# Side-chain replacements in a nanobody against a PIN domain protein

The surface that the nanobody covers is formed by helices and their adjoining loops, and mixes hydrophobic side chains with polar and charged ones. It belongs to a predicted nucleic acid-binding protein from Eubacteriales that contains a PIN domain; the sequence used may represent only one domain of the protein. All structures and binding outcomes described here are computed, not measured.

Target sequence: MIICNSGPLITLSKIGYLHLLPAIFGRIFIPEAVYNEVVENGAGLPGAEEVRNADFIRVLKVENQLAVNILLGHLDLGETEVIVLAKEKNAKAVLLDDRKARTYARGADIEVFGTMFVLYSGLRRGLIKDSYEELLTKLHRAGMRIADHIVARLYEQ

Starting nanobody: QVQLQESGGGLVQAGGSLRLSCAGSGRTLSTYILAWFRQAPGKEREFVSSISARGGVTVYRDSVKGRFTIARDNAANAVYLQMNSLKPEDTAVYYCAAYDVLSGQGYWGQGTQVTVSS

Predicted structure:
Amino acid sequence: MIICNSGPLITLSKIGYLHLLPAIFGRIFIPEAVYNEVVENGAGLPGAEEVRNADFIRVLKVENQLAVNILLGHLDLGETEVIVLAKEKNAKAVLLDDRKARTYARGADIEVFGTMFVLYSGLRRGLIKDSYEELLTKLHRAGMRIADHIVARLYEQ
Amino acid sequence: QVQLQESGGGLVQAGGSLRLSCAGSGRTLSTYILAWFRQAPGKEREFVSSISARGGVTVYRDSVKGRFTIARDNAANAVYLQMNSLKPEDTAVYYCAAYDVLSGQGYWGQGTQVTVSS
Repeated sequence: MIICNSGPLITLSKIGYLHLLPAIFGRIFIPEAVYNEVVENGAGLPGAEEVRNADFIRVLKVENQLAVNILLGHLDLGETEVIVLAKEKNAKAVLLDDRKARTYARGADIEVFGTMFVLYSGLRRGLIKDSYEELLTKLHRAGMRIADHIVARLYEQ
Repeated sequence: QVQLQESGGGLVQAGGSLRLSCAGSGRTLSTYILAWFRQAPGKEREFVSSISARGGVTVYRDSVKGRFTIARDNAANAVYLQMNSLKPEDTAVYYCAAYDVLSGQGYWGQGTQVTVSS
């Protein structure tokens, strides 16, 4: 079971690679807060239609509101629900990009993947046809804050 | 299992101060995020303040910022809420709460009554 935050969904949608998620992980789970952020509050923006129509995405409700209310303010609502849902469901891993959120997930004994892992895996599987310059341009336009040399390393060997 | 016991509630006049304490037993709380909530008659339980496991991050409800201070003492296995400049609107049962991100376990205390008279 892999639980995904909004950041990877939005970024992958903007760069045209949301389909990497089912190819790598199969079914993806998201909390209601992430669905609301991307689909409802993000209506008309990149990711909204893609996530709404994705049959590989399952939306789950977080039940532990004590945990949500305690973590809120330390993390945003989407990140909070990803971590709380992962503990509720004994999920093996989460998809998170934010450094603070990743630190909390590791402290909760949850394996953490990010958008860059998805892109690396997509390249190794031959699922990404963009060159280094094309992918770098797409990532910058999508607003992903990542050093150019880290993107370049995805294309090495 | 963790048990939480609050103390320090009572009756105080507006503008006064109280210090709430919450002692944990059964397990050390050093890995827990600790928090205070409150519930006024006829209202839902609401968040007041929280403090991270290492104490470096504190969060406050807007209506109590600058008046209330949360602190923890891991050696004493306890969390405190210093409440200054109390208002009648602060009248509620105050609950201690704890959540451990590693185990996914959370606990409530029994509550302590705070009454602020005008």

Residues are numbered sequentially along each chain, not by an antibody scheme. At the outset, the binder's three variable loops (CDR1, CDR2 and CDR3) and part of its framework meet the target around Leu66, Ile70 and His74, with CDR3 extending to Lys87, Ala108 and Asp109. Each design is built on and compared with the template, the best design up to that point.

## Serine 52 to asparagine

The binder is altered by replacing serine 52 with asparagine, and its predicted grip on the target stays much as it was. This CDR2 residue only grazes the target's His74, before and after. The amide finds no new partner, and the starting sequence remains the template.

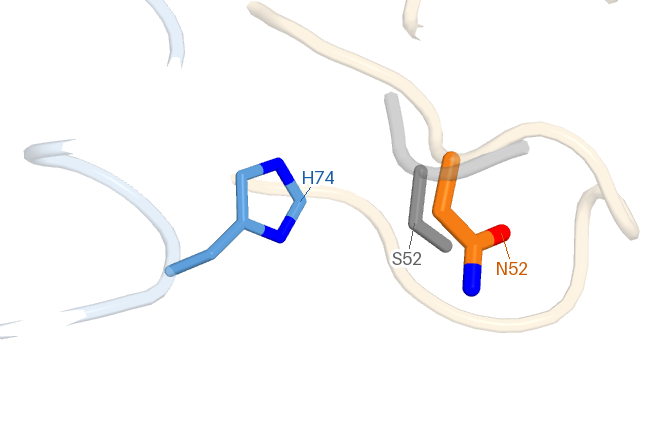
Serine 52 to asparagine near His74, with the old side chain in gray, the new one in orange and the target in blue. The close-ups each come from a single predicted structure, whose polar contacts are dashed; the description keeps to bonds found in a majority of the models.

## Serine 50 to asparagine and isoleucine 51 to phenylalanine

With the template as the baseline, serine 50 to asparagine together with isoleucine 51 to phenylalanine lowers predicted affinity. In CDR2, Ser50 hydrogen-bonds to the target's His74. Asn50 keeps that bond, packs against the histidine and adds a bond to the backbone of the target's Ile70, while Phe51 loses its predecessor's faint touch on His74. These contacts do not explain the decline, and neither replacement can be singled out. Both are discarded.

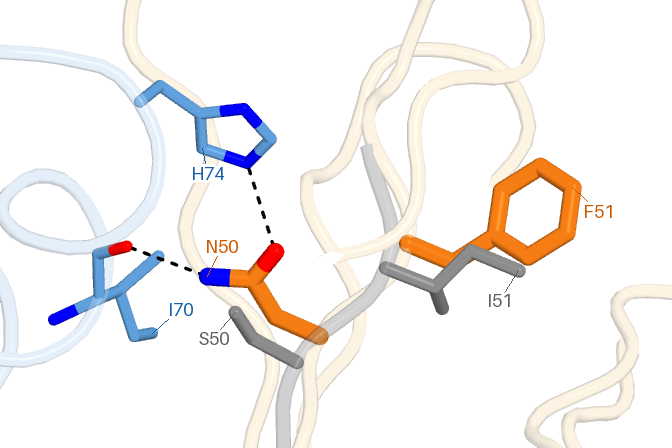
Serine 50 to asparagine and isoleucine 51 to phenylalanine, with the target's Ile70 and His74.

## Tyrosine 99 to isoleucine

Changing tyrosine 99 to isoleucine is predicted to weaken binding greatly. The CDR3 tyrosine rests on the target's Ala67, Ile70 and Leu71, whereas the new design cannot be placed reliably on the target. Isoleucine is hydrophobic too, but it is shorter and branches next to the backbone, which may fit this setting poorly. The tyrosine stays.

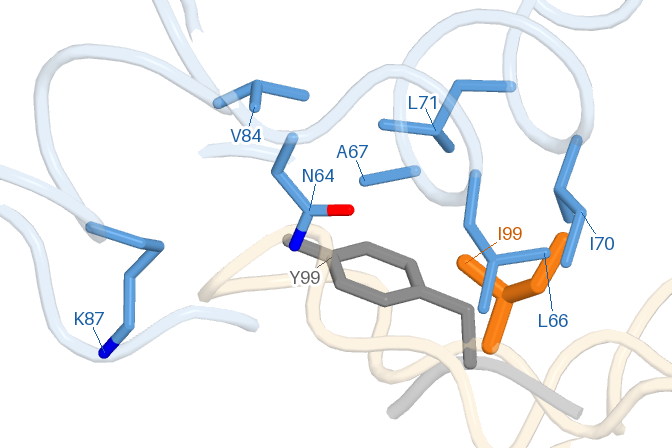
Tyrosine 99 to isoleucine, laid onto the template's pose near the target's Ala67, Ile70 and Leu71.

## Isoleucine 51 to methionine

In this design, isoleucine 51 to methionine leaves the modelled binder about as sticky as before. Either side chain makes only marginal contact with the target's His74, so the more flexible methionine apparently has little to exploit. The template is unchanged.

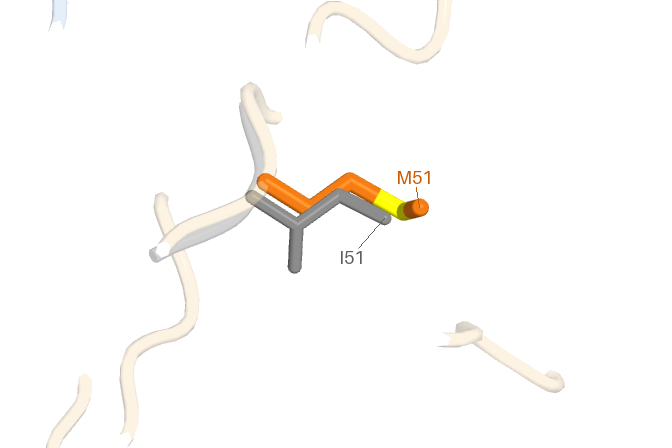
Isoleucine 51 to methionine, with no target residue close enough to be drawn.

## Tyrosine 107 to histidine

Tyrosine 107 to histidine is expected to make little difference to binding. Both rings, late in CDR3, merely brush the target's Leu66, which may be why a smaller, more polar one is tolerated. The replacement is not adopted.

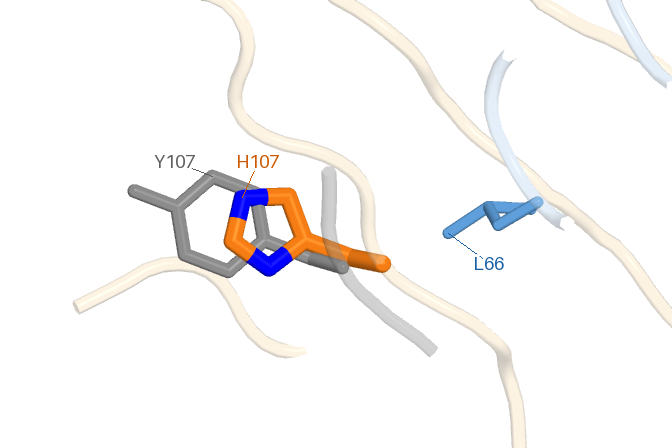
Tyrosine 107 to histidine beside the target's Leu66.

## Valine 101 to leucine

Introduced into the binder, valine 101 to leucine gives an improved predicted affinity. From CDR3, valine reaches only the target's Ala108; leucine also meets Leu71 and Tyr104, although the binder's Tyr99 gives up its own contact with Leu71. The extra carbon probably lets the side chain cover more of this nonpolar helical surface. This design becomes the template.

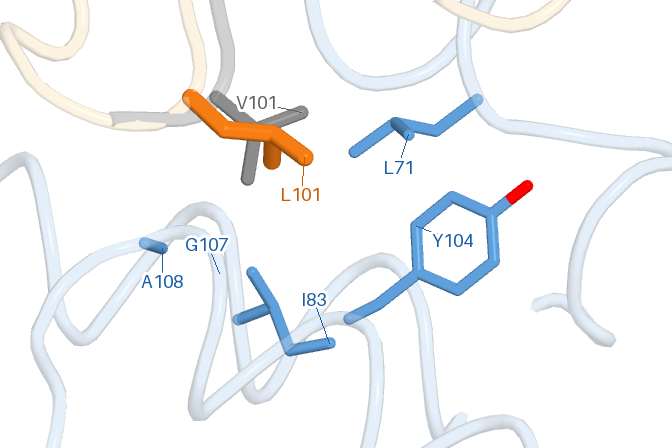
Valine 101 to leucine among the target's Leu71, Tyr104 and Ala108.

## Valine 57 to serine

Replacing valine 57 with serine tightens the binder's computed grip. The CDR2 valine packs against the target's His74, and the serine hydrogen-bonds to it instead. With the target's Lys100 also nearby, the benefit may come as much from removing a wholly nonpolar side chain from polar surroundings as from the bond itself. Ser57 joins Leu101 in the template.

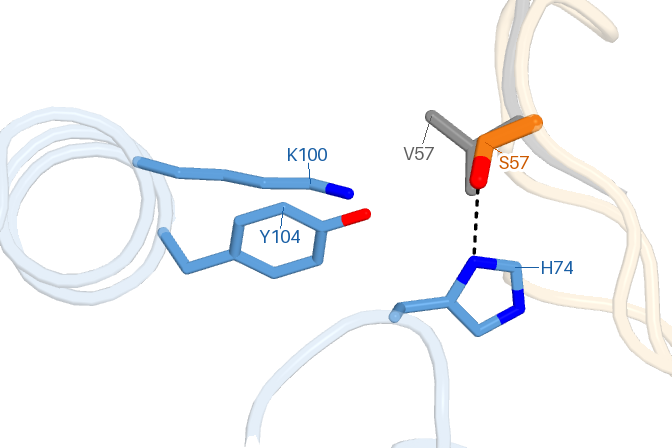
Valine 57 to serine, with the target's His74, Lys100 and Tyr104.

## Serine 103 to glutamine and glycine 106 to isoleucine

Relative to the template, serine 103 to glutamine combined with glycine 106 to isoleucine raises predicted affinity. Both lie in CDR3. Position 103 remains at the fringe of the target's Lys87. At 106, a glycine that scarcely reaches the target's Leu66 gives way to a side chain lying across Leu66, Ala67 and Ile70. Elsewhere, the binder's Ser50 gains packing on Ile70 and its Leu101 loses Leu71.

Added hydrophobic burial is a plausible explanation, but neither replacement is tested alone, so the gain belongs to the pair. Both are carried forward.

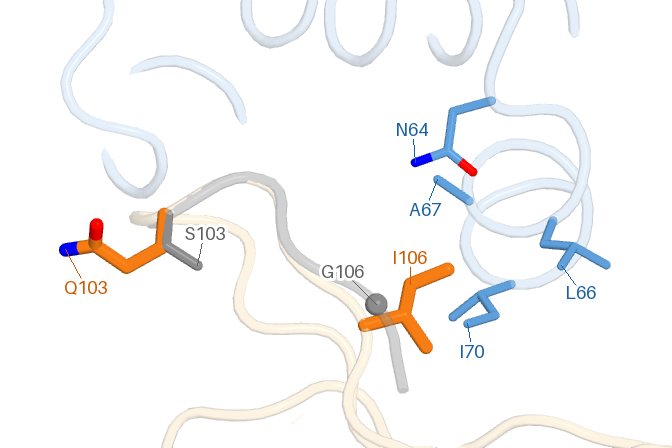
Serine 103 to glutamine and glycine 106 to isoleucine, with the target's Leu66, Ala67 and Ile70.

## Isoleucine 51 to lysine and tyrosine 99 to leucine

Together, isoleucine 51 to lysine and tyrosine 99 to leucine leave predicted binding essentially as it is. Lys51 stays peripheral to the target's His74, and Leu99 holds Ile70 but releases Ala67. The binder's Leu101 regains Leu71, while its Ser50 stops packing on Ile70.

An aromatic ring at 99 is thus dispensable in this background. Leucine may fit better than isoleucine did, or Ile106 may now compensate by covering the same helix. The template is retained.

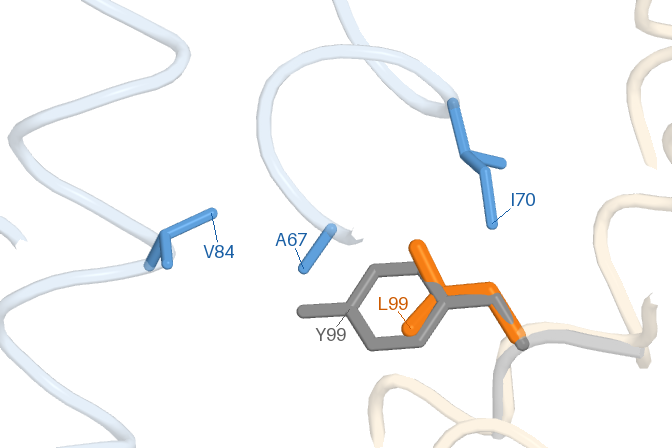
Tyrosine 99 to leucine beside the target's Ala67, Ile70 and Val84.

## Serine 57 to glycine

Serine 57 to glycine renders the modelled binder neither more nor less sticky to any clear degree. The hydrogen bond to the target's His74 disappears, as does the packing of the binder's Ser50 on Ile70. That these losses cost so little suggests that the earlier gain at 57 owes more to removing valine than to forming a bond. The template keeps serine.

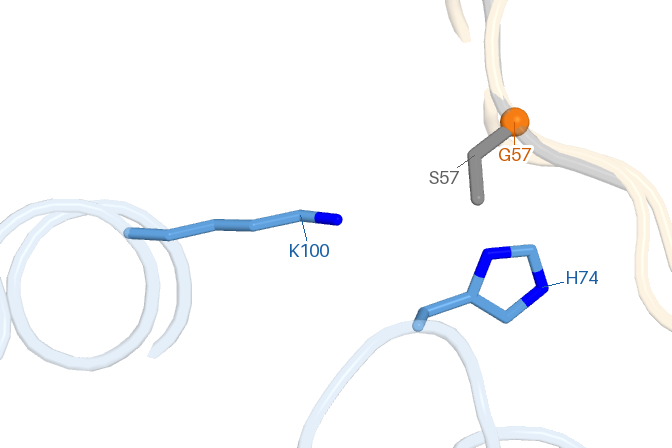
Serine 57 to glycine near the target's His74 and Lys100.

## Leucine 102 to tyrosine

Leucine 102 to tyrosine has no appreciable effect on computed binding. Both residues hydrogen-bond through their backbone to the target's Lys87 and lean on Asp109. A main-chain bond needs no particular side chain, which probably accounts for the tolerance at this CDR3 position. Leucine is kept.

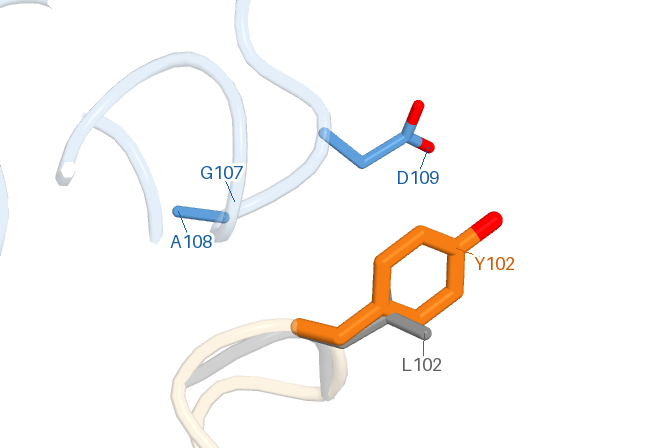
Leucine 102 to tyrosine beside the target's Gly107, Ala108 and Asp109.

## Threonine 28 to serine and leucine 102 to valine

Introduced together, threonine 28 to serine and leucine 102 to valine give a predicted affinity that is conserved. Position 28, in CDR1, has no lasting contact with the target in either form. The shorter Val102 no longer packs on the target's Asp109 but preserves the backbone bond to Lys87, so that packing appears expendable. Neither replacement is carried forward.

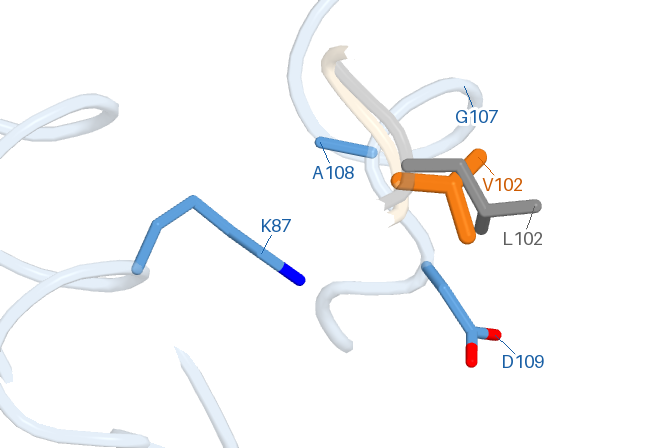
Leucine 102 to valine, with the target's Lys87, Ala108 and Asp109.

## Serine 50 to valine and alanine 97 to tryptophan

When serine 50 is changed to valine and alanine 97 to tryptophan, the predicted grip loosens sharply, and no dependable complex emerges. In the template, Ser50 hydrogen-bonds to both the target's His74 and the backbone of Ile70, and valine has no hydroxyl to do so. Ala97, at the base of CDR3, just touches Ile70, where a bulky indole may not fit. Either change could be responsible, and both are dropped.

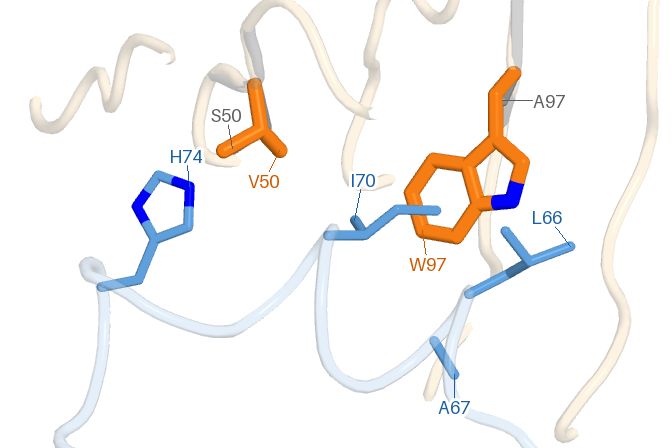
Serine 50 to valine and alanine 97 to tryptophan, laid onto the template's pose near the target's Ile70 and His74.

## Serine 50 to aspartate and leucine 101 to alanine

Against the template, serine 50 to aspartate with leucine 101 to alanine lowers predicted affinity substantially, leaving the binding arrangement uncertain. Aspartate would put a charge beside the target's Ile70 and could not donate a hydrogen bond as serine can. Alanine would remove most of the side chain that covers the target's Tyr104 and Ala108. Their effects cannot be separated, and the template stands.

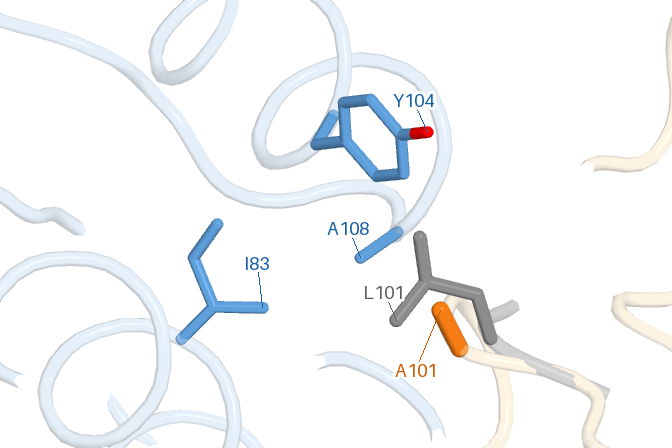
Leucine 101 to alanine, laid onto the template's pose near the target's Ile83, Tyr104 and Ala108.

## Alanine 97 to glutamate

On its own, alanine 97 to glutamate is predicted to weaken binding severely. The alanine's light contact with the target's Ile70 gives way to a model with no trustworthy placement. A longer, charged side chain would probably be crowded and cut off from water beside this hydrophobic residue. Alanine is retained.

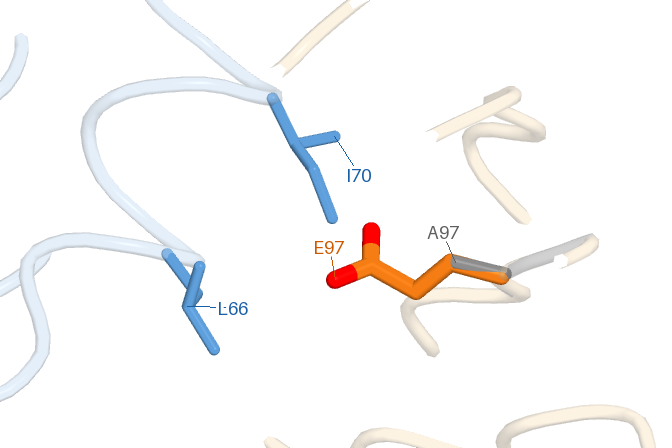
Alanine 97 to glutamate, laid onto the template's pose beside the target's Leu66 and Ile70.

## Alanine 97 to phenylalanine and leucine 102 to tyrosine

Alanine 97 to phenylalanine with leucine 102 to tyrosine renders the modelled binder far less sticky. Tyr102 preserves the contacts with the target's Lys87 and Asp109 and is neutral alone, which points to Phe97.

The new ring does pack on the target's Ile70, but its surroundings rearrange. The binder's Ala35 loses Ile70, its framework Phe37 loses Asn69, and its Phe47 shifts from Asn69 to Ile70. Bulk at 97 therefore seems to disturb the fit even when it is hydrophobic. The pair is discarded.

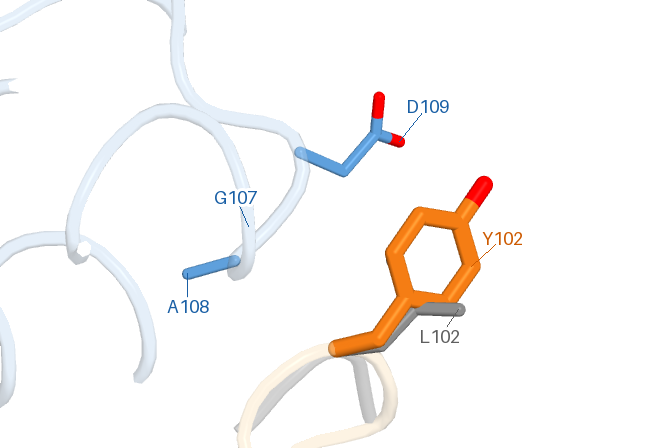
Leucine 102 to tyrosine, with the target's Gly107, Ala108 and Asp109.

## Serine 57 to threonine

Serine 57 to threonine is expected to leave binding about level. Threonine packs on the target's His74 in place of serine's hydrogen bond; the binder's Ile33 also gains contact with His74, while its Ser50 stops packing on Ile70. Threonine resembles valine in shape, so polarity may explain valine's disadvantage better than branching does. Serine remains in the template.

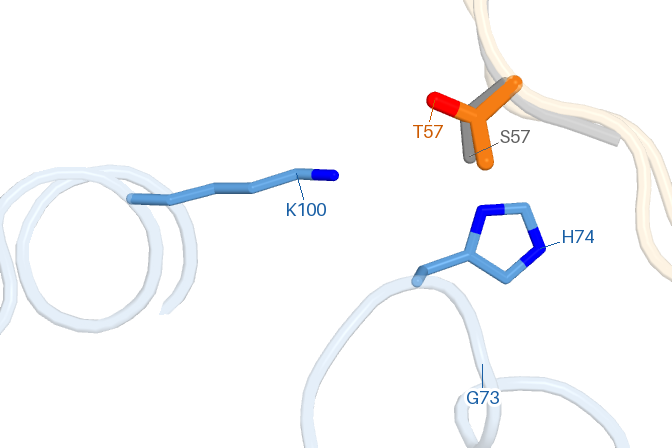
Serine 57 to threonine near the target's Gly73, His74 and Lys100.

## The resulting nanobody

The best design overall carries valine 57 to serine, valine 101 to leucine, serine 103 to glutamine and glycine 106 to isoleucine. Its predicted binding is far stronger than that of the starting nanobody, and its interface is modelled with confidence.

Final sequence: QVQLQESGGGLVQAGGSLRLSCAGSGRTLSTYILAWFRQAPGKEREFVSSISARGGSTVYRDSVKGRFTIARDNAANAVYLQMNSLKPEDTAVYYCAAYDLLQGQIYWGQGTQVTVSS

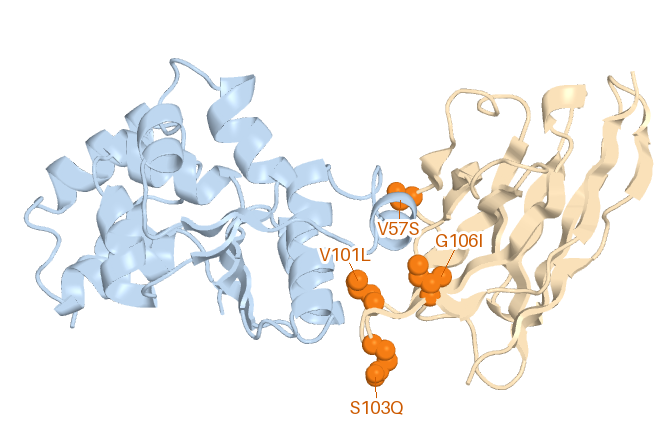
The whole final complex, with the target in pale blue, the binder in pale orange and the side chains that differ from the start as orange spheres.

## What the target asks of a binder

The predictions favor close hydrophobic cover of the target helix bearing Leu66, Ala67 and Ile70. The binder supplies it through Ile33, Ala35, Phe37, Tyr99, Ile106 and Trp108, with Phe47 against the neighboring Asn69. A second nonpolar patch, the target's Tyr104 and Ala108, is better served by leucine than by valine at binder position 101.

Around the target's His74, where the binder's Val59 also packs, the models favor keeping the hydrogen-bonding Ser50 and using serine, threonine or glycine instead of valine at 57. Position 102 contributes a backbone bond to the target's Lys87 and accepts leucine, tyrosine or valine. The peripheral positions 51, 52 and 107 offer no predicted gain from the replacements tried.

The predictions argue most clearly against bulk or charge at binder position 97, where alanine is favored despite its slight contact. Isoleucine at 99 is also disfavored, at least in the starting background. Every design that replaces Ser50 fares worse, although each carries a second change. Across these models, an added contact is no guarantee of a gain unless the surrounding fit is preserved.